The target is a Nudix hydrolase domain-containing protein from Actinomycetota.

Target sequence: MDPEAPEPVRCVGGIVHDADGRLLLVLRANDPGRGQWSLPGGKVEPGETDAEAVSREMSEETGLLVRPGALAGTVVRGPFEIHDYFCTIADGDPRPGDDALAVRWVDAREYASLEQSGALVADLTTALRDWNALPRRL

Starting nanobody (VHH), numbered sequentially along the chain: QLQLVESGGGLVQAGGSMRLSCAASGSISTSLDGWHRQAPGKQRELVAAIRNGKIVYDDSVKGRFTISRDNTKNTVYLQMNSLKVEDTAVYYCARLPLDTRPADYYWGQGTQVTVSS

Predicted structure:
């Protein structure tokens, strides 16, 4: 008898670009992606839709009020199943919340530097490329 | 140009303690400071980070390791207690300036920590 695999932890993330094509990234204080730069997001709470979870997490981690849009795709990272949504900003300027060590608008050069130093969560670049969501050059 | 100098590594018996230091030779106004490690055959991983009093530890070191910063000496410390053989790795000091662009990490050369059983 095989031990039953644990159910994956459902998470969401938000993909936000500014007018210049910079991508919003956070330095995670918690799993998934603790100590690495990733999309803002977190666990879906009981009773939440994905859209509700994205909106809540964006506010908590970055202070932004966002309007979640289309699902870009899904990434599995360890026990976490992460559903990432394109978002537009409804209000606010980003600042790190209690659950993030830092928040930053990242252009293509800065993104490449973070990638070269190993500071990004695994498979982030592959996912963003597949979703046509990489930051633009300025 | 910022340079980081690690010190304090070496050989220690399991259960023992060791303190790593990372001194910076240039000025940094606001930064994320951390220690990473790379065990043989593994990728470099975060051990601990500190920013403006906010601290994160990898689960494997919680309760055993303590990161701290002395701003007057521009130095970051990692106190490692109750060391285990699996803590054996090269430990790298890392600092990320947060108020400048580009967002590039500065890395130390690394210092070997070997924990013998």
């Amino acid at each position: 008898m095989d031990p039953e695999a644990p159910e994956p932890v459902r998470c969401v993330g938000g993909i936000v670009h500014d007018a210049d094509g910079r991508l919003l990234l956070v330095l995670r204080a918690n799993d998934p992606g603790r100590g690495q730069w990733s999309l803002p997001g977190g666990k879906v709470e009981p009773g939440e839709t994905d859209a509700e979870a994205v909106s809540r997490e964006m506010s908590e981690e970055t202070g932004l009020l966002v309007r979640p849009g289309a699902l870009a795709g899904t990434v599995v990272r360890g026990p976490f199943e992460i559903h990432d949504y394109f978002c537009t900003i409804a209000d606010g300027d980003p600042r790190p919340g209690d659950d993030a060590l830092a928040v930053r608008w990242v252009d293509a050069r800065e993104y490449a530097s973070l990638e070269q130093s190993g500071a990004l969560v695994a498979d982030l670049t592959t996912a963003l490329r597949d979703w046509n969501a990489l930051p633009r050059r300025l | 140009q910022l340079q980081l100098v690690e010190s304090g590594g070496g050989l220690v018996q399991a259960g023992g303690s060791m303190r790593l230091s990372c001194a910076a030779s240039g000025s940094i106004s606001t930064s994320l400071d951390g220690w990473h490690r790379q065990a043989p055959g593994k990728q470099r991983e975060l051990v601990a980070a500190i920013r403006n009093g906010k601290i994160v530890y990898d689960d494997s070191v919680k309760g055993r390791f303590t990161i701290s910063r002395d701003n007057t000496k521009n130095t970051v410390y990692l106190q490692m207690n109750s060391l285990k053989v699996e803590d054996t790795a090269v430990y790298y000091c890392a600092r990320l300036p947060l108020d400048t662009r580009p967002a590039d990490y500065y890395w130390g050369q690394g210092t070997q920590v070997t924990v013998s059983s």

Every effect reported here rests on how a structure prediction model rates the interface, so structures and outcomes alike are computed rather than measured.

## Candidate 1: Leu32Ile/Arg101Tyr

The binder mutations Leu32Ile/Arg101Tyr come out far ahead of the starting design in the prediction. In CDR3, Arg101 forms a salt bridge with target Glu110 and a hydrogen bond to the backbone of target Trp105, but lies near the like-charged target Arg22. The neutral tyrosine instead hydrogen-bonds to target Asp107 and rests against Asp107, Arg109 and Glu110. Nearby, binder Pro102 gains contact with target Glu110, and binder Ala103 gains a backbone hydrogen bond to target Ser113.

In CDR1, Leu32 touches target Leu27 and Leu101, whereas isoleucine here reaches only Leu27. This comparison cannot divide the credit, and both mutations pass into the parent, the best design so far.

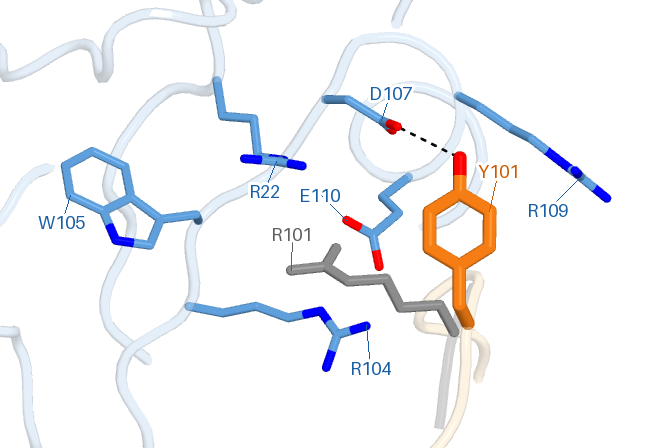
Arg101Tyr, with the old side chain in gray, the new one in orange and target residues, including Arg22, Asp107 and Glu110, in blue. These views use one predicted model apiece and draw its polar contacts as dashes; the text follows the consensus of the predictions, so the two can differ.

## Candidate 2: Tyr101Arg

The reversion Tyr101Arg falls far behind the parent in the prediction. With the tyrosine's contacts to target Asp107, Arg109 and Glu110 removed, the binder cannot be placed reliably. Because binder Ile32 is still present, the parent's advantage evidently depends on Tyr101, which is retained.

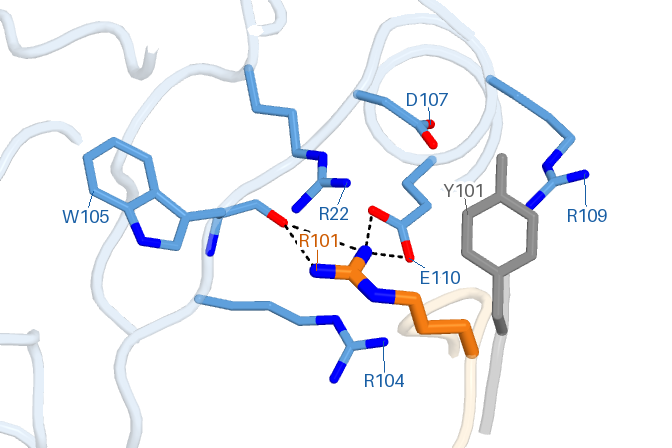
Tyr101Arg beside target Arg22, Asp107, Arg109 and Glu110.

## Candidate 3: Ala103Asp/Tyr105Pro

The CDR3 pair Ala103Asp/Tyr105Pro comes out far behind in the prediction and is dropped. In the parent, Ala103 touches target Arg104 and makes backbone hydrogen bonds to Glu110 and Ser113, while binder Tyr105 hydrogen-bonds to target Trp37 and contacts Ala119. The candidate has no dependable docked arrangement. Aspartate may be repelled by target Glu110, and proline lacks the aromatic ring and hydroxyl, but neither effect is isolated.

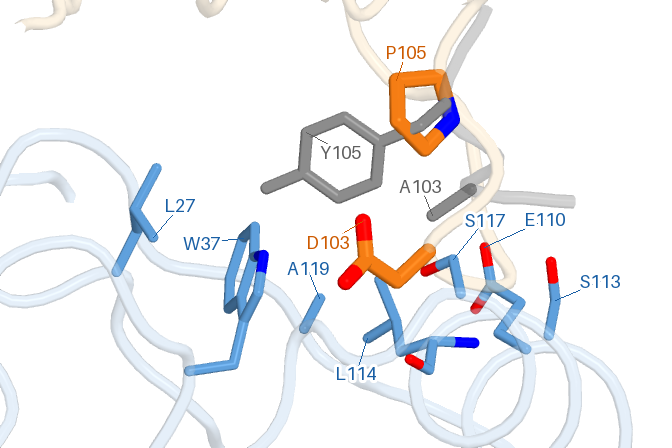
Ala103Asp/Tyr105Pro overlaid on the parent's pose, with target Trp37, Glu110, Ser113 and Ala119.

## Candidate 4: Ala103Leu

With Ala103Leu, the design moves ahead in the prediction. Leucine keeps alanine's contact with target Arg104 and its backbone bond to Glu110, and now also fits against target Trp37, Glu110 and Leu114. Its larger nonpolar side chain probably fills space that a methyl group leaves empty. This apparently outweighs the loss of backbone hydrogen bonds from this position to target Ser113 and from binder Thr100 to target Arg104. Leu103 joins the parent.

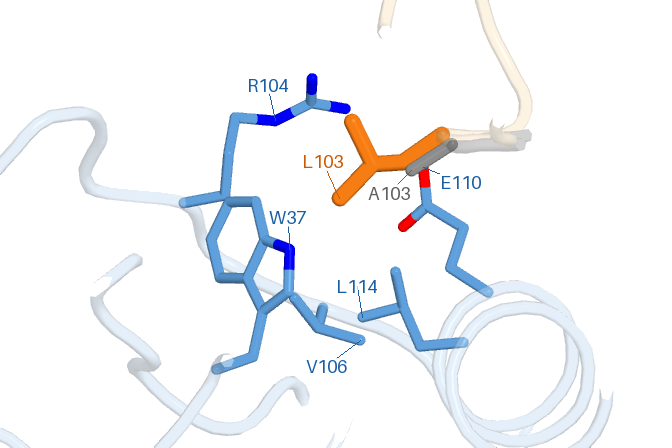
Ala103Leu among target Trp37, Arg104, Val106, Glu110 and Leu114.

## Candidate 5: Tyr101Arg

On the Leu103 parent, Tyr101Arg comes out behind in the prediction. Arginine trades the tyrosine's fit against target Asp107 and Arg109 for salt bridges to Asp107 and Glu110 and a bond to the Trp105 backbone. It also brings positive charge near target Arg22 and Arg104, which may offset those attractions. The parent keeps tyrosine.

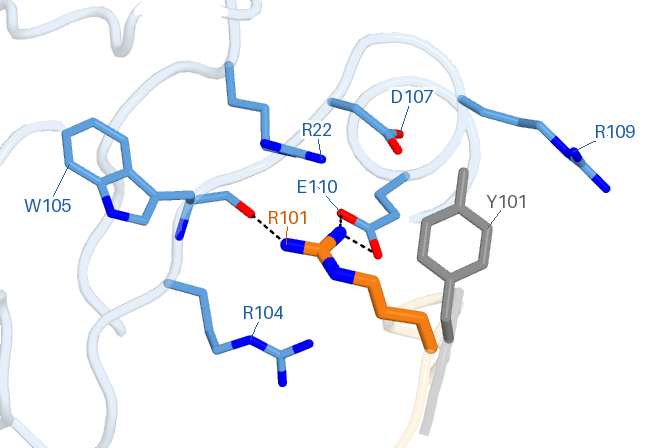
Tyr101Arg with target Arg22, Arg104, Trp105, Asp107 and Glu110.

## Candidate 6: Leu98Asp/Tyr105Asp

The prediction puts Leu98Asp/Tyr105Asp far behind, leaving the parent unchanged. In CDR3, Leu98 normally makes a backbone hydrogen bond to target Arg104, and binder Tyr105 bonds to target Trp37 while covering Leu114 and Ala119. No convincing complex emerges with the aspartates. A short, charged side chain plausibly suits the tyrosine's nonpolar surroundings poorly, though either mutation could be responsible.

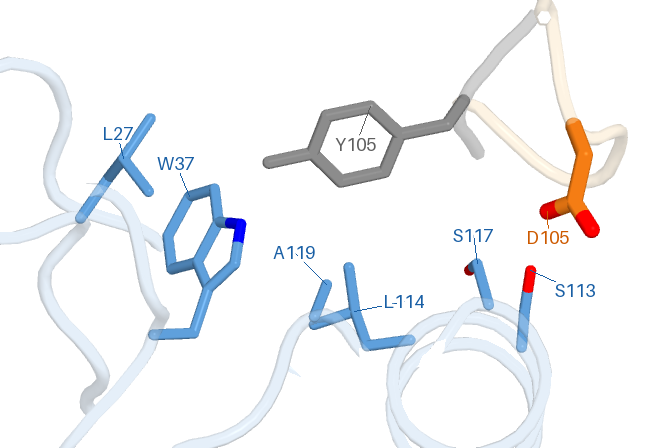
Tyr105Asp superimposed on the parent's pose, near target Trp37, Leu114 and Ala119.

## Candidate 7: Pro102Val

Pro102Val lands far behind in the prediction and is discarded. The CDR3 proline lies against Arg109 and Glu110 in a target helix, and with valine the binder's placement becomes uncertain. Since valine is also small and nonpolar, the result suggests that proline's ring matters, perhaps by holding the loop in shape.

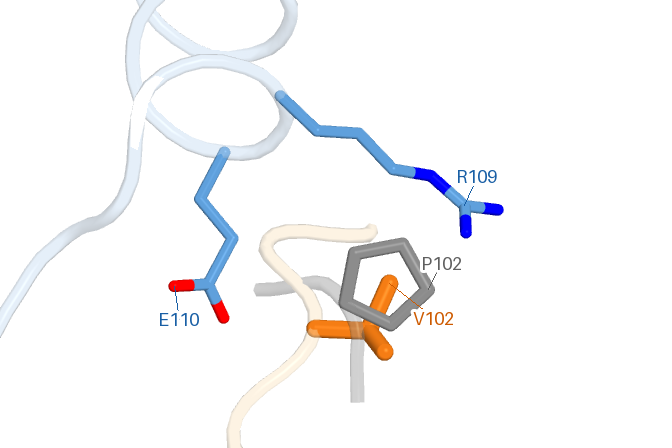
Pro102Val laid over the parent's pose, beside target Arg109 and Glu110.

## Candidate 8: Arg51Ile/Tyr101Arg

Together, Arg51Ile/Tyr101Arg come out far behind in the prediction. In CDR2, isoleucine replaces a hydrogen bond to the backbone of target Leu101 with nonpolar contacts to Leu27 and Leu101. Binder Lys54 loses its bonds to the backbone of target Gly97 and Ala100, and binder Ile32 loses a contact it makes in this parent with target Leu101. Binder Arg101 pairs with target Glu110 but again approaches Arg22 and Arg104.

New contacts elsewhere, including a salt bridge from binder Asp104 to target Arg109, do not compensate. The setback exceeds that of Tyr101Arg alone on this parent, suggesting an added cost from Arg51Ile. Neither is kept.

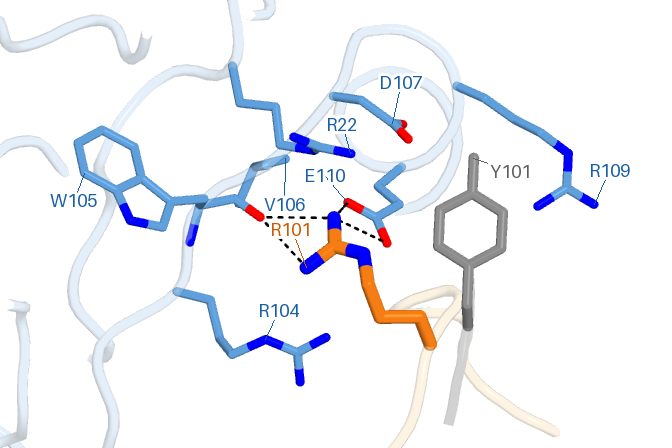
Tyr101Arg near target Arg22, Arg104, Trp105 and Glu110.

## Candidate 9: Pro102His

Pro102His leaves the design far behind the parent in the prediction. Proline's fit against target Arg109 and Glu110 gives way to an unresolved binding mode. A polar aromatic ring thus serves no better than valine, consistent with a conformational role for the proline, which stays.

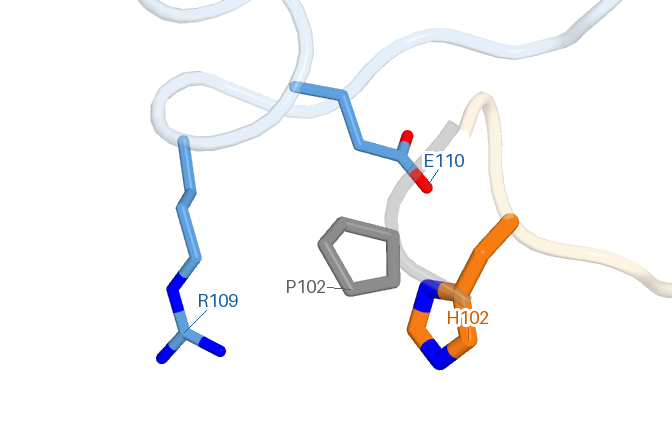
Pro102His next to target Arg109 and Glu110.

## Candidate 10: Asp104Arg

The CDR3 charge reversal Asp104Arg comes out ahead in the prediction and becomes the parent. Aspartate hydrogen-bonds to target Ser113, whereas arginine only grazes that residue. The contacts do not explain the gain.

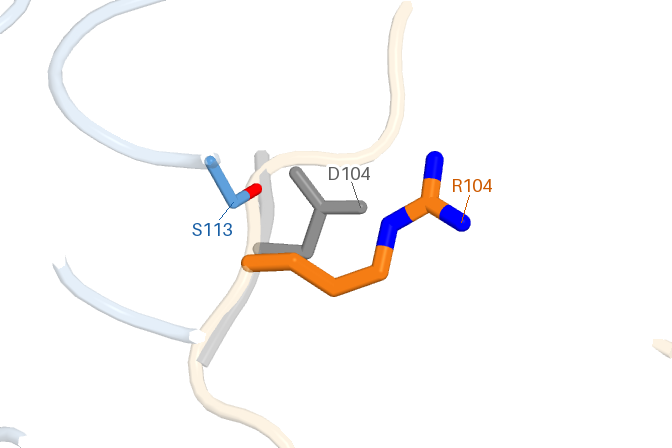
Asp104Arg beside target Ser113.

## Candidate 11: Ala49Val/Leu103Asn

In the prediction, Ala49Val/Leu103Asn falls far behind the new parent and is set aside. Ala49 in CDR2 makes only glancing contact with target Leu101, while binder Leu103 nestles among target Trp37, Arg104 and Glu110. The candidate cannot be docked with any assurance. Polar asparagine is probably a poor substitute for leucine here, although the added bulk of valine may also contribute.

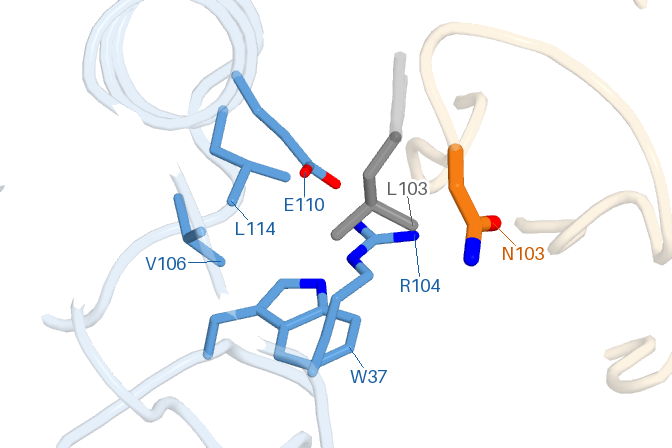
Leu103Asn among target Trp37, Arg104, Glu110 and Leu114.

## Candidate 12: Pro102Asn/Tyr105Val

Pro102Asn/Tyr105Val comes out far behind in the prediction, and the parent stands. The pair removes both the proline facing target Arg109 and Glu110 and the tyrosine spanning target Trp37, Leu114 and Ala119, leaving no trustworthy model of the complex. Valine lacks tyrosine's reach and hydroxyl, but the earlier replacements of proline suggest that its loss alone could suffice.

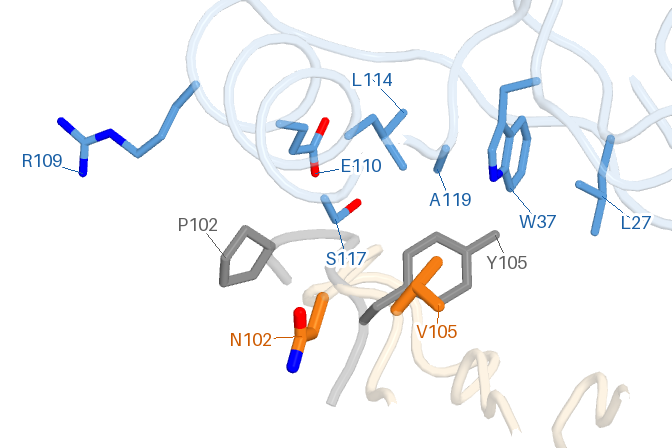
Pro102Asn/Tyr105Val with target Trp37, Arg109, Glu110, Leu114 and Ala119.

## Candidate 13: Tyr57Met/Leu96Thr

The prediction places Tyr57Met/Leu96Thr behind, so neither mutation is adopted. In CDR2, methionine preserves the backbone hydrogen bond to target Arg34. In CDR3, the smaller, more polar threonine loses leucine's contact with target Trp37, a plausible but unisolated cause. Binder Lys54 also loses its bond to the backbone of target Asp98, while binder Thr100 and Leu103 gain backbone bonds to target Arg104 and Ser113, respectively.

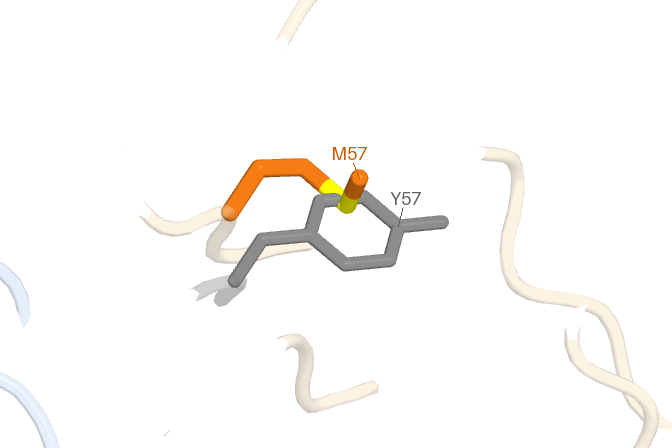
Tyr57Met, with no target residue near enough to be drawn.

## Candidate 14: Tyr101Arg

Applied to the parent carrying Asp104Arg, Tyr101Arg comes out behind in the prediction. Salt bridges to target Asp107 and Glu110 replace the tyrosine's contacts with those residues, and target Arg22 is once more close by. Tyrosine is retained, as a neutral ring appears to suit this patch of mixed charge better.

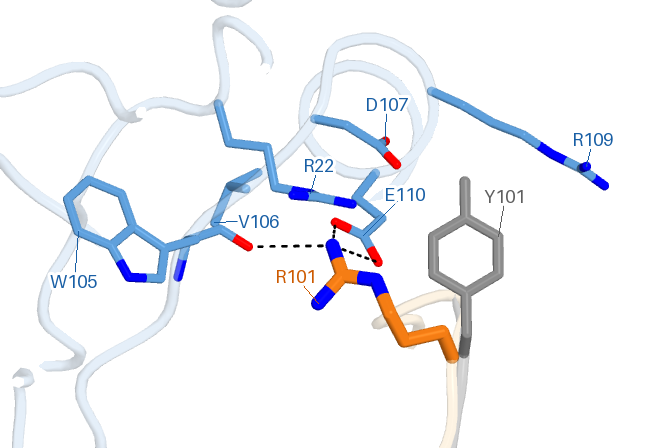
Tyr101Arg alongside target Arg22, Trp105, Asp107 and Glu110.

## Candidate 15: Arg51Leu/Leu98Gln

Arg51Leu/Leu98Gln ends up behind in the prediction and is not carried forward. Binder Leu51 merely brushes target Leu101 and cannot supply arginine's hydrogen bond to its backbone. Binder Gln98 hydrogen-bonds to target Arg104 but lacks leucine's packing there. As in candidate 8, a nonpolar residue at position 51 accompanies a setback, although the second mutation again complicates the reading.

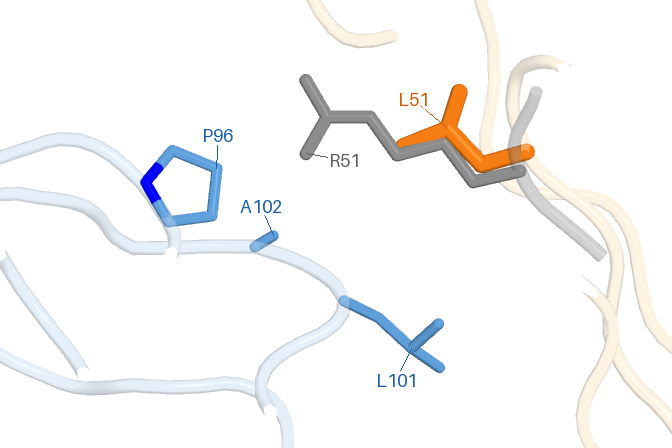
Arg51Leu near target Pro96, Leu101 and Ala102.

## Candidate 16: Tyr57Ile

Tyr57Ile comes out about level with the parent in the prediction and does not replace it. The backbone hydrogen bond to target Arg34 fades to a marginal contact, suggesting that neither this bond nor the aromatic ring contributes much.

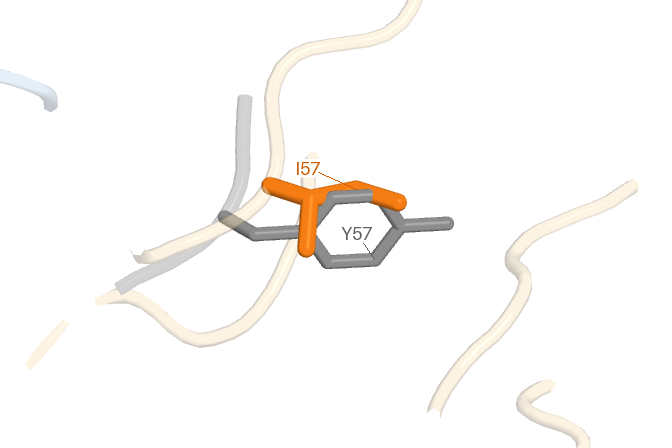
Tyr57Ile, with no target residue within drawing distance.

## The resulting design

The best design is candidate 10, carrying Leu32Ile/Arg101Tyr/Ala103Leu/Asp104Arg. It comes out far ahead of the starting nanobody in the prediction, and its interface is modelled with moderate confidence.

Final sequence: QLQLVESGGGLVQAGGSMRLSCAASGSISTSIDGWHRQAPGKQRELVAAIRNGKIVYDDSVKGRFTISRDNTKNTVYLQMNSLKVEDTAVYYCARLPLDTYPLRYYWGQGTQVTVSS

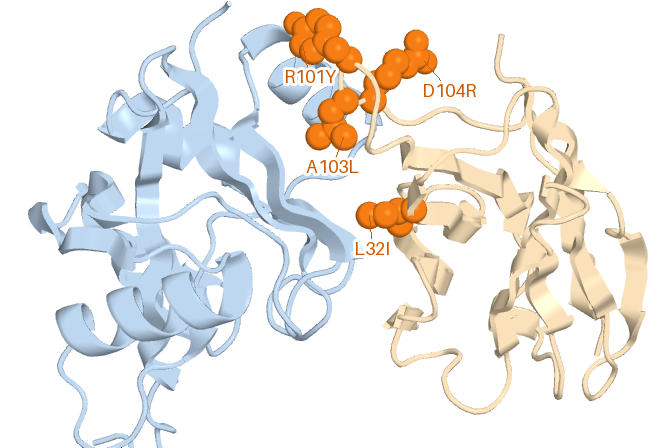
The final complex, with the target in pale blue, the binder in pale orange and side chains that differ from the start as orange spheres.

The predictions favor an interface carried by CDR3: a neutral tyrosine at 101 against target Asp107 and Glu110, proline at 102 against the target helix, and nonpolar leucine at 103 reaching target Trp37. Arginine is preferred to aspartate at binder position 104, for unclear reasons. Paired mutations give less direct support for keeping binder Leu96 and Tyr105 against target Trp37, binder Leu98 against target Arg104, and hydrogen-bond donors in CDR2 (Arg51 and Lys54) facing the target backbone from Gly97 to Leu101. Binder position 57 tolerates isoleucine, and the separate contribution of Ile32 is unresolved.

The predictions disfavor replacing Pro102 and returning arginine to binder position 101, despite its salt bridges. More tentatively, they disfavor short polar or acidic side chains at 103 and loss of the tyrosine at 105.